Mutations in a minibinder designed against the copper chaperone PCu(A)C

The target is the copper chaperone PCu(A)C from Betaproteobacteria, or possibly one domain of it.

Target sequence: MNLGSVACALLLGAAASAWAGSGDVLANNPWLRESVPGQDTASLQMNLTSIRPARLVAVSSPLSAAVKIQRLYPERGKVKAREVDSLRLPKRYTVVFGDKDFALMLVGLKKQLNAGDRVPVSLTVEFSDKRTLKLDIEAEVKPLDLSYKHYRGREVQDHR

Starting binder sequence: MKKLTEEDMLELFAILSQVLRQNGGNLEKAYEIAMDELQEEFGMDPEEAKEMFKKIIKEIENQ

The two are predicted to dock like this:
Amino acid sequence: MNLGSVACALLLGAAASAWAGSGDVLANNPWLRESVPGQDTASLQMNLTSIRPARLVAVSSPLSAAVKIQRLYPERGKVKAREVDSLRLPKRYTVVFGDKDFALMLVGLKKQLNAGDRVPVSLTVEFSDKRTLKLDIEAEVKPLDLSYKHYRGREVQDHR
Amino acid sequence: MKKLTEEDMLELFAILSQVLRQNGGNLEKAYEIAMDELQEEFGMDPEEAKEMFKKIIKEIENQ
Repeated sequence: MNLGSVACALLLGAAASAWAGSGDVLANNPWLRESVPGQDTASLQMNLTSIRPARLVAVSSPLSAAVKIQRLYPERGKVKAREVDSLRLPKRYTVVFGDKDFALMLVGLKKQLNAGDRVPVSLTVEFSDKRTLKLDIEAEVKPLDLSYKHYRGREVQDHR
Repeated sequence: MKKLTEEDMLELFAILSQVLRQNGGNLEKAYEIAMDELQEEFGMDPEEAKEMFKKIIKEIENQ
């Protein structure tokens, strides 16, 4: 949505609940694609902004065995992923996950993700003074458009 | 202040690559972010940080 909505959130000068992270950290538009049967991983899409210098130090969800923080990079014409223990959040810059540079990968999915599901995700952010903030969010599981379900996003295997 | 490691360089490289892509290749935002990080987190003086920024941008542009 418009940045105007975000600006209204920035006017909170007061301590926010754990959901809003005291107003220092905003997790915006968290979502996941629906999964196909047998799919073990899912990429969490999300925009993450900290108004202070920080690091994303942990991500978890009860619907997966783990959530990996990944930095993506090109190597010999291929895109490769490197798992990292944490990721820098430069002050006031919105880091985009699920694009060409960064990924949050749920690994060991405990159930199929169906469109309309809400997936709990917990983020732990550490600031430069070593204090941490735990932010609990819910990612929306979005359908693929039926006209695109097989074609666009998945390379869903034969006859599924 | 911490010393800039290879892993820090790669992380900053990825962040600045995302910043440039989101700003159509315009360097202004990338410079602001890099200078803040290099000076505040890594203790570089301004001239040192500027040279490091130029190096990182050249590496990104060579991709």

All structures and binding outcomes here are computed predictions, with no experimental measurements behind them.

Step 1 makes the binder mutations Thr5→Ser, Ala14→Ser and Gln18→Asn, which seem to hurt predicted binding badly. The variant cannot be placed reliably on the target. In the starting design, Thr5 makes no lasting contact and Ala14, in helix 1, rests against target Arg71 and Phe102. Nearby Gln18 hydrogen-bonds to target Tyr93, Asp99 and the Val96 backbone. The shorter Asn may not reach these partners, although no single mutation can be blamed.

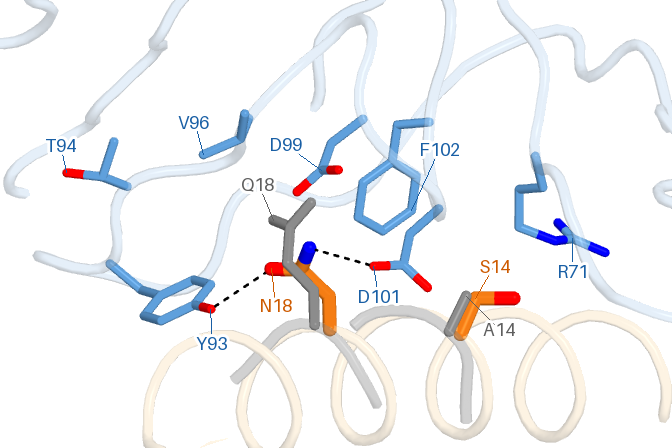
Gln18→Asn and Ala14→Ser near target Arg71, Tyr93, Val96, Asp99 and Phe102, with old side chains gray, new ones orange and target residues blue. The close-ups each come from a single predicted structure, whose polar contacts are dashed; the text counts only contacts that most of the models share.

Step 2 introduces Glu37→Lys and Phe42→Met into helix 2 of the starting design. The predicted interaction is severely undermined, and the binding mode becomes uncertain. Glu37 ordinarily forms a salt bridge with target Arg88 and touches Pro90, while Phe42 lies against the same arginine. Lys37 would plausibly replace attraction with repulsion, and Met42 removes a flat aromatic surface.

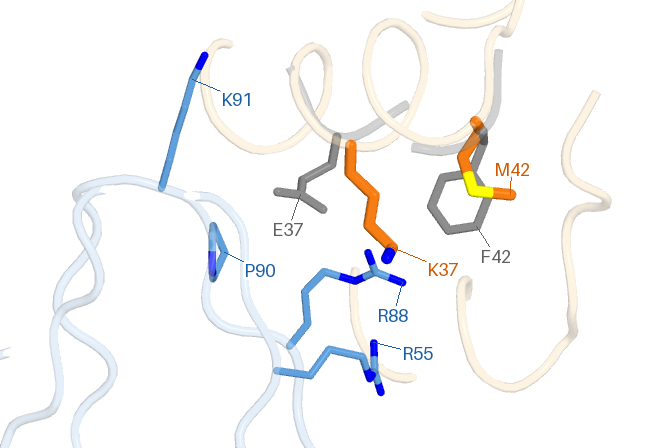
Glu37→Lys and Phe42→Met near target Arg88 and Pro90, with the variant overlaid on the earlier pose.

Step 3 combines Leu10→Arg, Glu11→Gln and Ile15→Tyr, and modelled engagement persists about unchanged. Gln11 gives up salt bridges to target Arg55 and Arg88 but hydrogen-bonds to the backbone of both Ser86 and Arg88. Tyr15 keeps the contacts with target Pro90 and Tyr93, leaves Arg88, and reaches Val95, Phe102 and the Thr94 backbone. Arg10, however, brings a like charge against target Arg71. Gains and costs may cancel, and the starting design is kept.

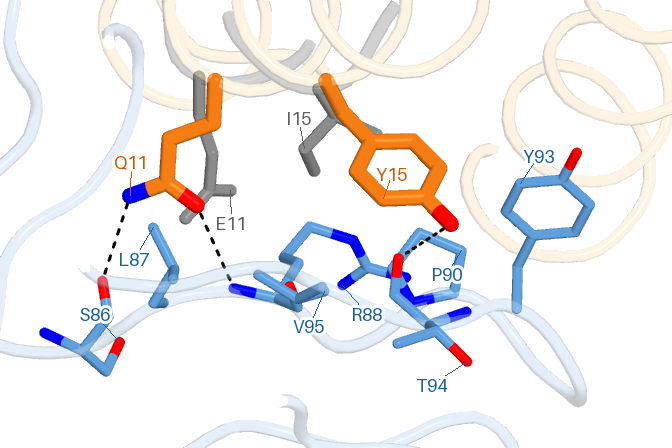
Glu11→Gln and Ile15→Tyr near target Ser86, Arg88, Pro90, Tyr93 and Thr94.

Step 4 tests Glu11→Ala with Glu37→Ser. Against the best design so far, the pair likely loses on predicted binding by a wide margin, with no dependable placement. Both glutamates pair with target Arg88, one from each helix. Alanine has no polar side chain to offer, and serine is short and uncharged, so the arginine is probably left poorly held.

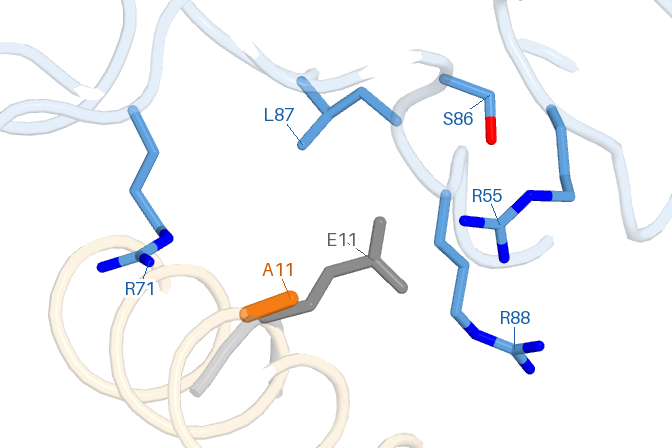
Glu11→Ala near target Arg55, Ser86, Leu87 and Arg88.

Step 5 makes Ile15→Lys and Val19→Asp. The computed effect on engagement is a large reduction, and no credible complex emerges. In the starting design, Ile15 lies against target Arg88, Pro90 and Tyr93, and Val19 also touches Tyr93. Burying charges against these proline and tyrosine rings would likely cost hydration with little in return.

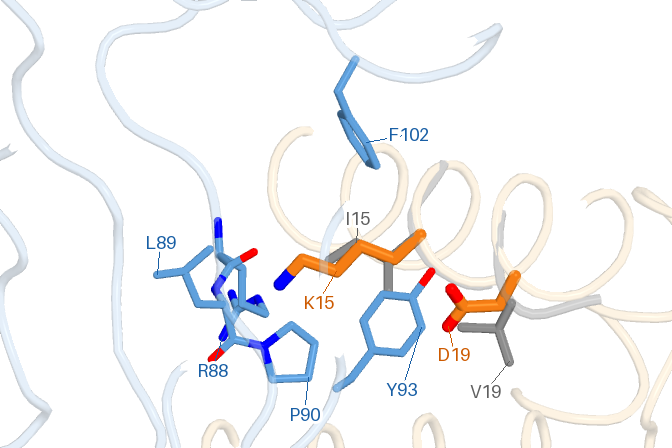
Ile15→Lys and Val19→Asp near target Arg88, Pro90 and Tyr93, with the variant overlaid on the earlier pose.

Step 6 pairs Glu11→Gln with Ala14→Ser, which seem to help predicted binding. Gln11 again trades its salt bridges for hydrogen bonds to the target backbone at Ser86 and Arg88, and stays against Leu87. An amide can both donate and accept hydrogen bonds, which may suit this exposed backbone. Ser14 keeps alanine's contacts with target Arg71 and Phe102. Binder Leu10, Ile15 and Glu41 gain contacts with target Arg71, Phe102 and Pro53, respectively, while binder Asp8 loses its salt bridge to Arg88 and Ile15 leaves that residue. The credit cannot be divided, and both mutations enter the best design so far.

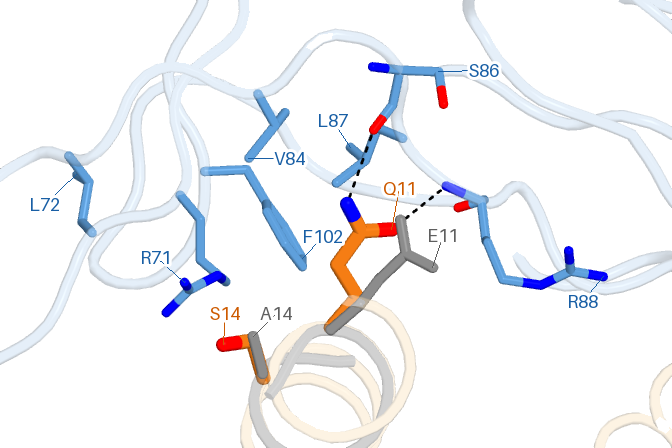
Glu11→Gln and Ala14→Ser near target Arg71, Ser86, Leu87, Arg88 and Phe102.

Step 7 introduces Asp8→Ile and Gln18→Phe, and the predicted interaction is undermined. Asp8 by now only grazes target Arg88, and Ile8 makes no stable contact. Phe18 spreads over target Tyr93, Val95, Val96, Asp101 and Phe102 but makes none of glutamine's hydrogen bonds. The added nonpolar contact apparently fails to compensate.

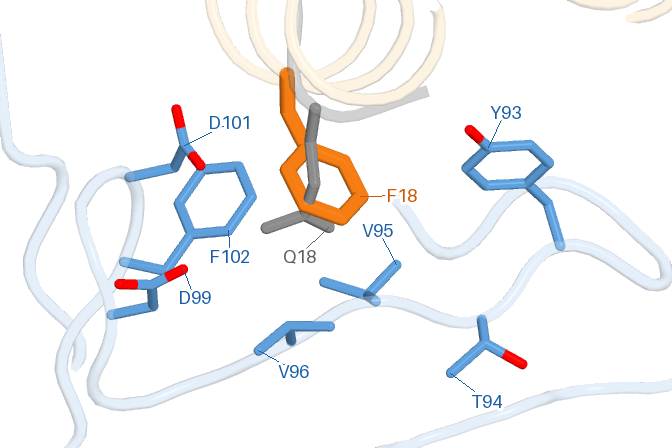
Gln18→Phe near target Tyr93, Val95, Val96, Asp99, Asp101 and Phe102.

Step 8 combines Gln18→Leu, Arg21→Ala and Ile33→His. Modelled engagement wanes sharply, leaving the binder without a well-defined position. Leu18 cannot supply side-chain hydrogen bonds, and Ala21 cannot reproduce the salt bridge to target Asp101. His33 puts a polar ring where isoleucine covers target Pro90 and Tyr93. Any of these could contribute.

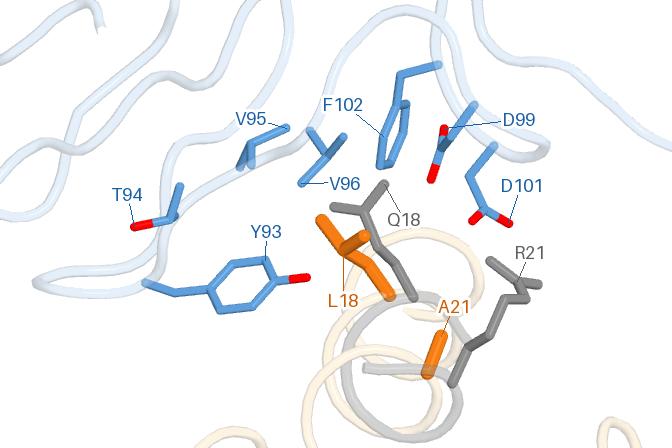
Gln18→Leu and Arg21→Ala near target Tyr93, Val96, Asp99 and Asp101, with the variant overlaid on the earlier pose.

Step 9 tests Leu10→Val with Gln18→Thr, a pair that likely loses heavily to the best design so far on predicted binding. Val10 still touches target Arg71. Thr18 exchanges all of glutamine's contacts for hydrogen bonding to target Asp101, and binder Ser14 loses contact with target Arg71 and Phe102. Although binder Asp8 regains its salt bridge to target Arg88, the short threonine appears to leave helix 1 less well seated.

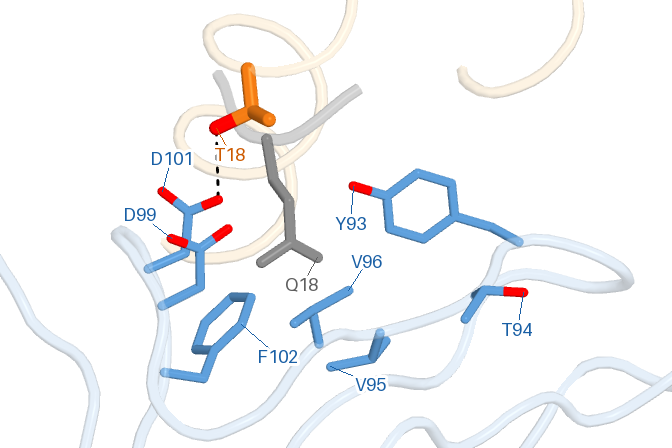
Gln18→Thr near target Tyr93, Val96, Asp99, Asp101 and Phe102.

Step 10 makes Glu7→Arg and Glu41→Lys. Computed engagement is greatly reduced, and the arrangement of the complex is unresolved. Glu7 normally forms a salt bridge with target Arg71. Glu41 forms one with target Arg88, touches Pro53 and hydrogen-bonds to Ser128. Reversing both charges probably makes these arginines repel the binder.

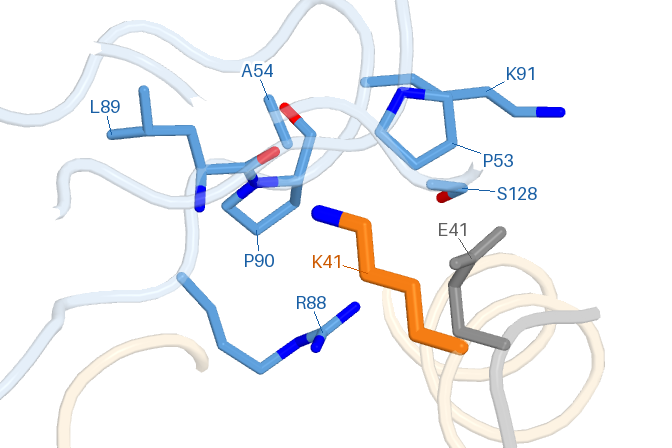
Glu41→Lys near target Pro53, Arg88 and Ser128, with the variant overlaid on the earlier pose.

Step 11 brings together Gln11→Glu, Ile15→Leu and Gln18→His, which seem to hurt predicted binding. Glu11 recovers the salt bridges to target Arg55 and Arg88 but loses the backbone hydrogen bonds. Leu15 touches target Arg88 and Pro90, leaving Tyr93 and Phe102. His18 hydrogen-bonds to target Asp99, Asp101 and the Val96 backbone, but also leaves Tyr93. Binder Asn23 and Lys29 pick up that tyrosine, evidently without making up for the other changes.

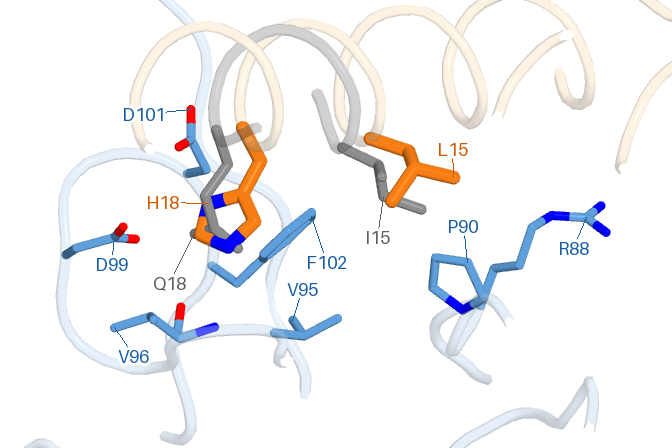
Gln18→His and Ile15→Leu near target Arg88, Pro90, Val96, Asp99, Asp101 and Phe102.

Step 12 introduces Leu27→Lys in helix 2, Met44→Gln in a loop and Ile57→Met in helix 3. The predicted interaction is reinforced. None of these positions makes lasting contact with the target before or after, so the contacts do not explain the gain. An indirect effect on the binder's fold is possible. All three mutations are carried into the best design so far.

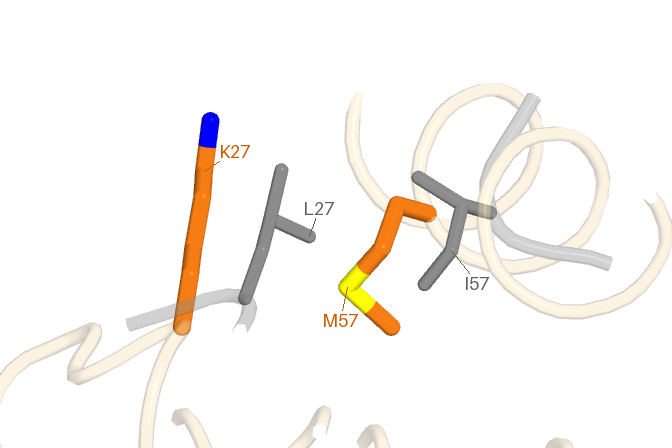
Leu27→Lys and Ile57→Met, with no target residue near enough to draw.

Step 13 pairs Glu40→Gln with Glu41→Asp, and modelled engagement wanes. Gln40 loses the salt bridge to target Lys91 and touches Pro53 instead. Asp41 keeps the salt bridge to target Arg88 but no longer reaches Pro53 or Ser128. Elsewhere, binder Gln18 loses its hydrogen bond to target Asp99, while binder Asp8 and Gln22 engage target Arg88 and Tyr93, respectively. Both charge and length may matter at this end of helix 2.

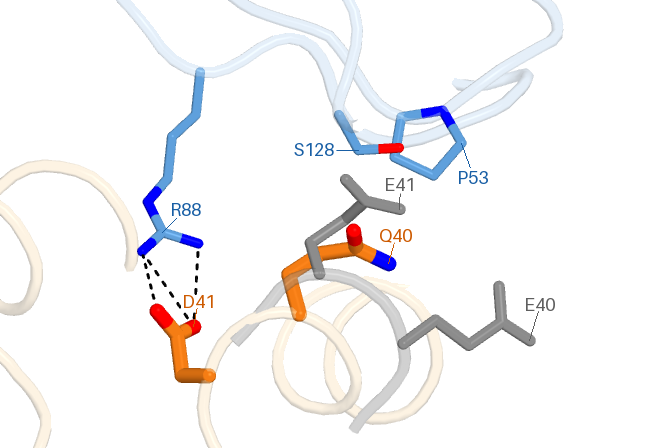
Glu41→Asp and Glu40→Gln near target Pro53, Arg88 and Ser128, with the old binder overlaid on the new pose.

Step 14 tests Asp36→Asn with Glu41→Arg. Against the best design so far, this pair likely loses on predicted binding by a large margin. The binder adopts a different pose, in which neither new residue keeps contact with the target. Asp36 previously lies against target Lys91, and Glu41 pairs with Arg88. Making this face more positive plausibly disfavors its approach to that basic patch.

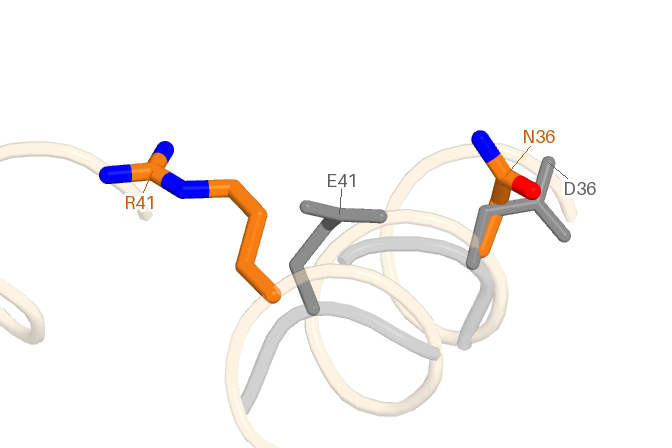
Glu41→Arg and Asp36→Asn, with the old binder overlaid on the new pose and no target residue near enough to draw.

Step 15 combines Gln18→Arg, Gln22→Trp and Glu40→Ser. The computed effect on engagement is a steep reduction. Arg18 forms salt bridges with target Asp99 and Asp101, but loses the hydrogen bonds to Tyr93 and the Val96 backbone and the contact with Phe102. Trp22 finds no steady partner where glutamine brushes the target, and Ser40 loses the salt bridge to target Lys91. Charge pairing at position 18 does not appear to offset these losses.

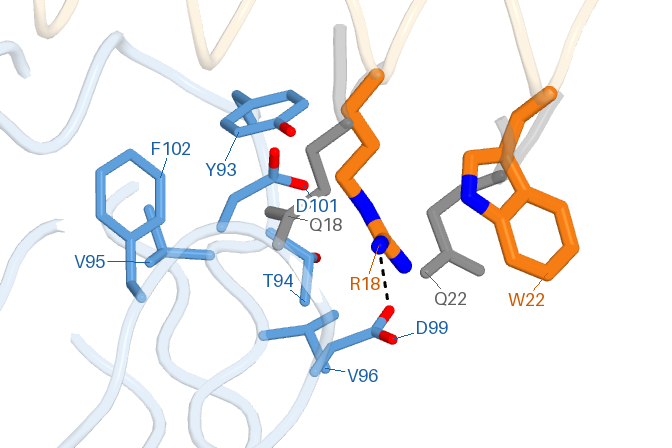
Gln18→Arg and Gln22→Trp near target Tyr93, Val96, Asp99, Asp101 and Phe102.

Step 16 makes Asp8→Asn, Gln11→Val and Ser14→Asp, which seem to hurt predicted binding greatly. No reliable complex is obtained. Asp8 has no steady contact to lose, but Val11 lacks the amide that bonds to the target backbone at Ser86 and Arg88. Asp14 would put a charge against target Phe102, which may be costly despite the neighboring Arg71.

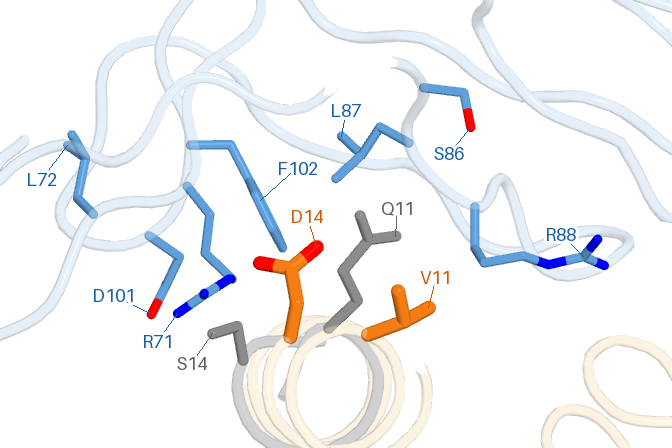
Gln11→Val and Ser14→Asp near target Arg71, Ser86, Arg88 and Phe102, with the variant overlaid on the earlier pose.

The best design overall comes from step 12 and carries Glu11→Gln, Ala14→Ser, Leu27→Lys, Met44→Gln and Ile57→Met. It is predicted to bind far better than the starting design, with a confidently modelled interface.

Final binder sequence: MKKLTEEDMLQLFSILSQVLRQNGGNKEKAYEIAMDELQEEFGQDPEEAKEMFKKIMKEIENQ

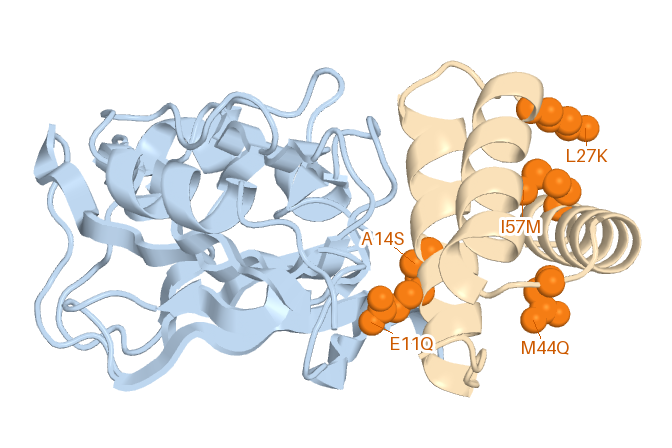
The final complex, with the target pale blue, the binder pale orange and side chains that differ from the start as orange spheres.

The predictions favor a binder whose first helix combines hydrogen bonding with close nonpolar contact, although every mutation was made alongside others and individual roles are inferred. Binder position 18 favors glutamine, whose amide reaches target Tyr93, Asp99 and the Val96 backbone. Every variant replacing it fares worse. Glutamine at position 11 suits the target backbone at Ser86 and Arg88, alongside a small, uncharged residue at position 14. Binder positions 15, 19 and 33 favor nonpolar cover for the target's Pro90 and Tyr93 patch, with tyrosine apparently tolerated at 15.

Around this center, the predictions favor complementary charges: binder Glu7 for target Arg71 and Arg82, Glu37 and Glu41 for Arg88, Glu40 for Lys91, and Arg21 for Asp101. They disfavor positive charges at binder positions 7, 37 and 41, charges on the nonpolar patch, and the loss of polar reach at 11, 18 and 41. Positions away from the interface may also improve predicted binding, for reasons the contacts do not reveal.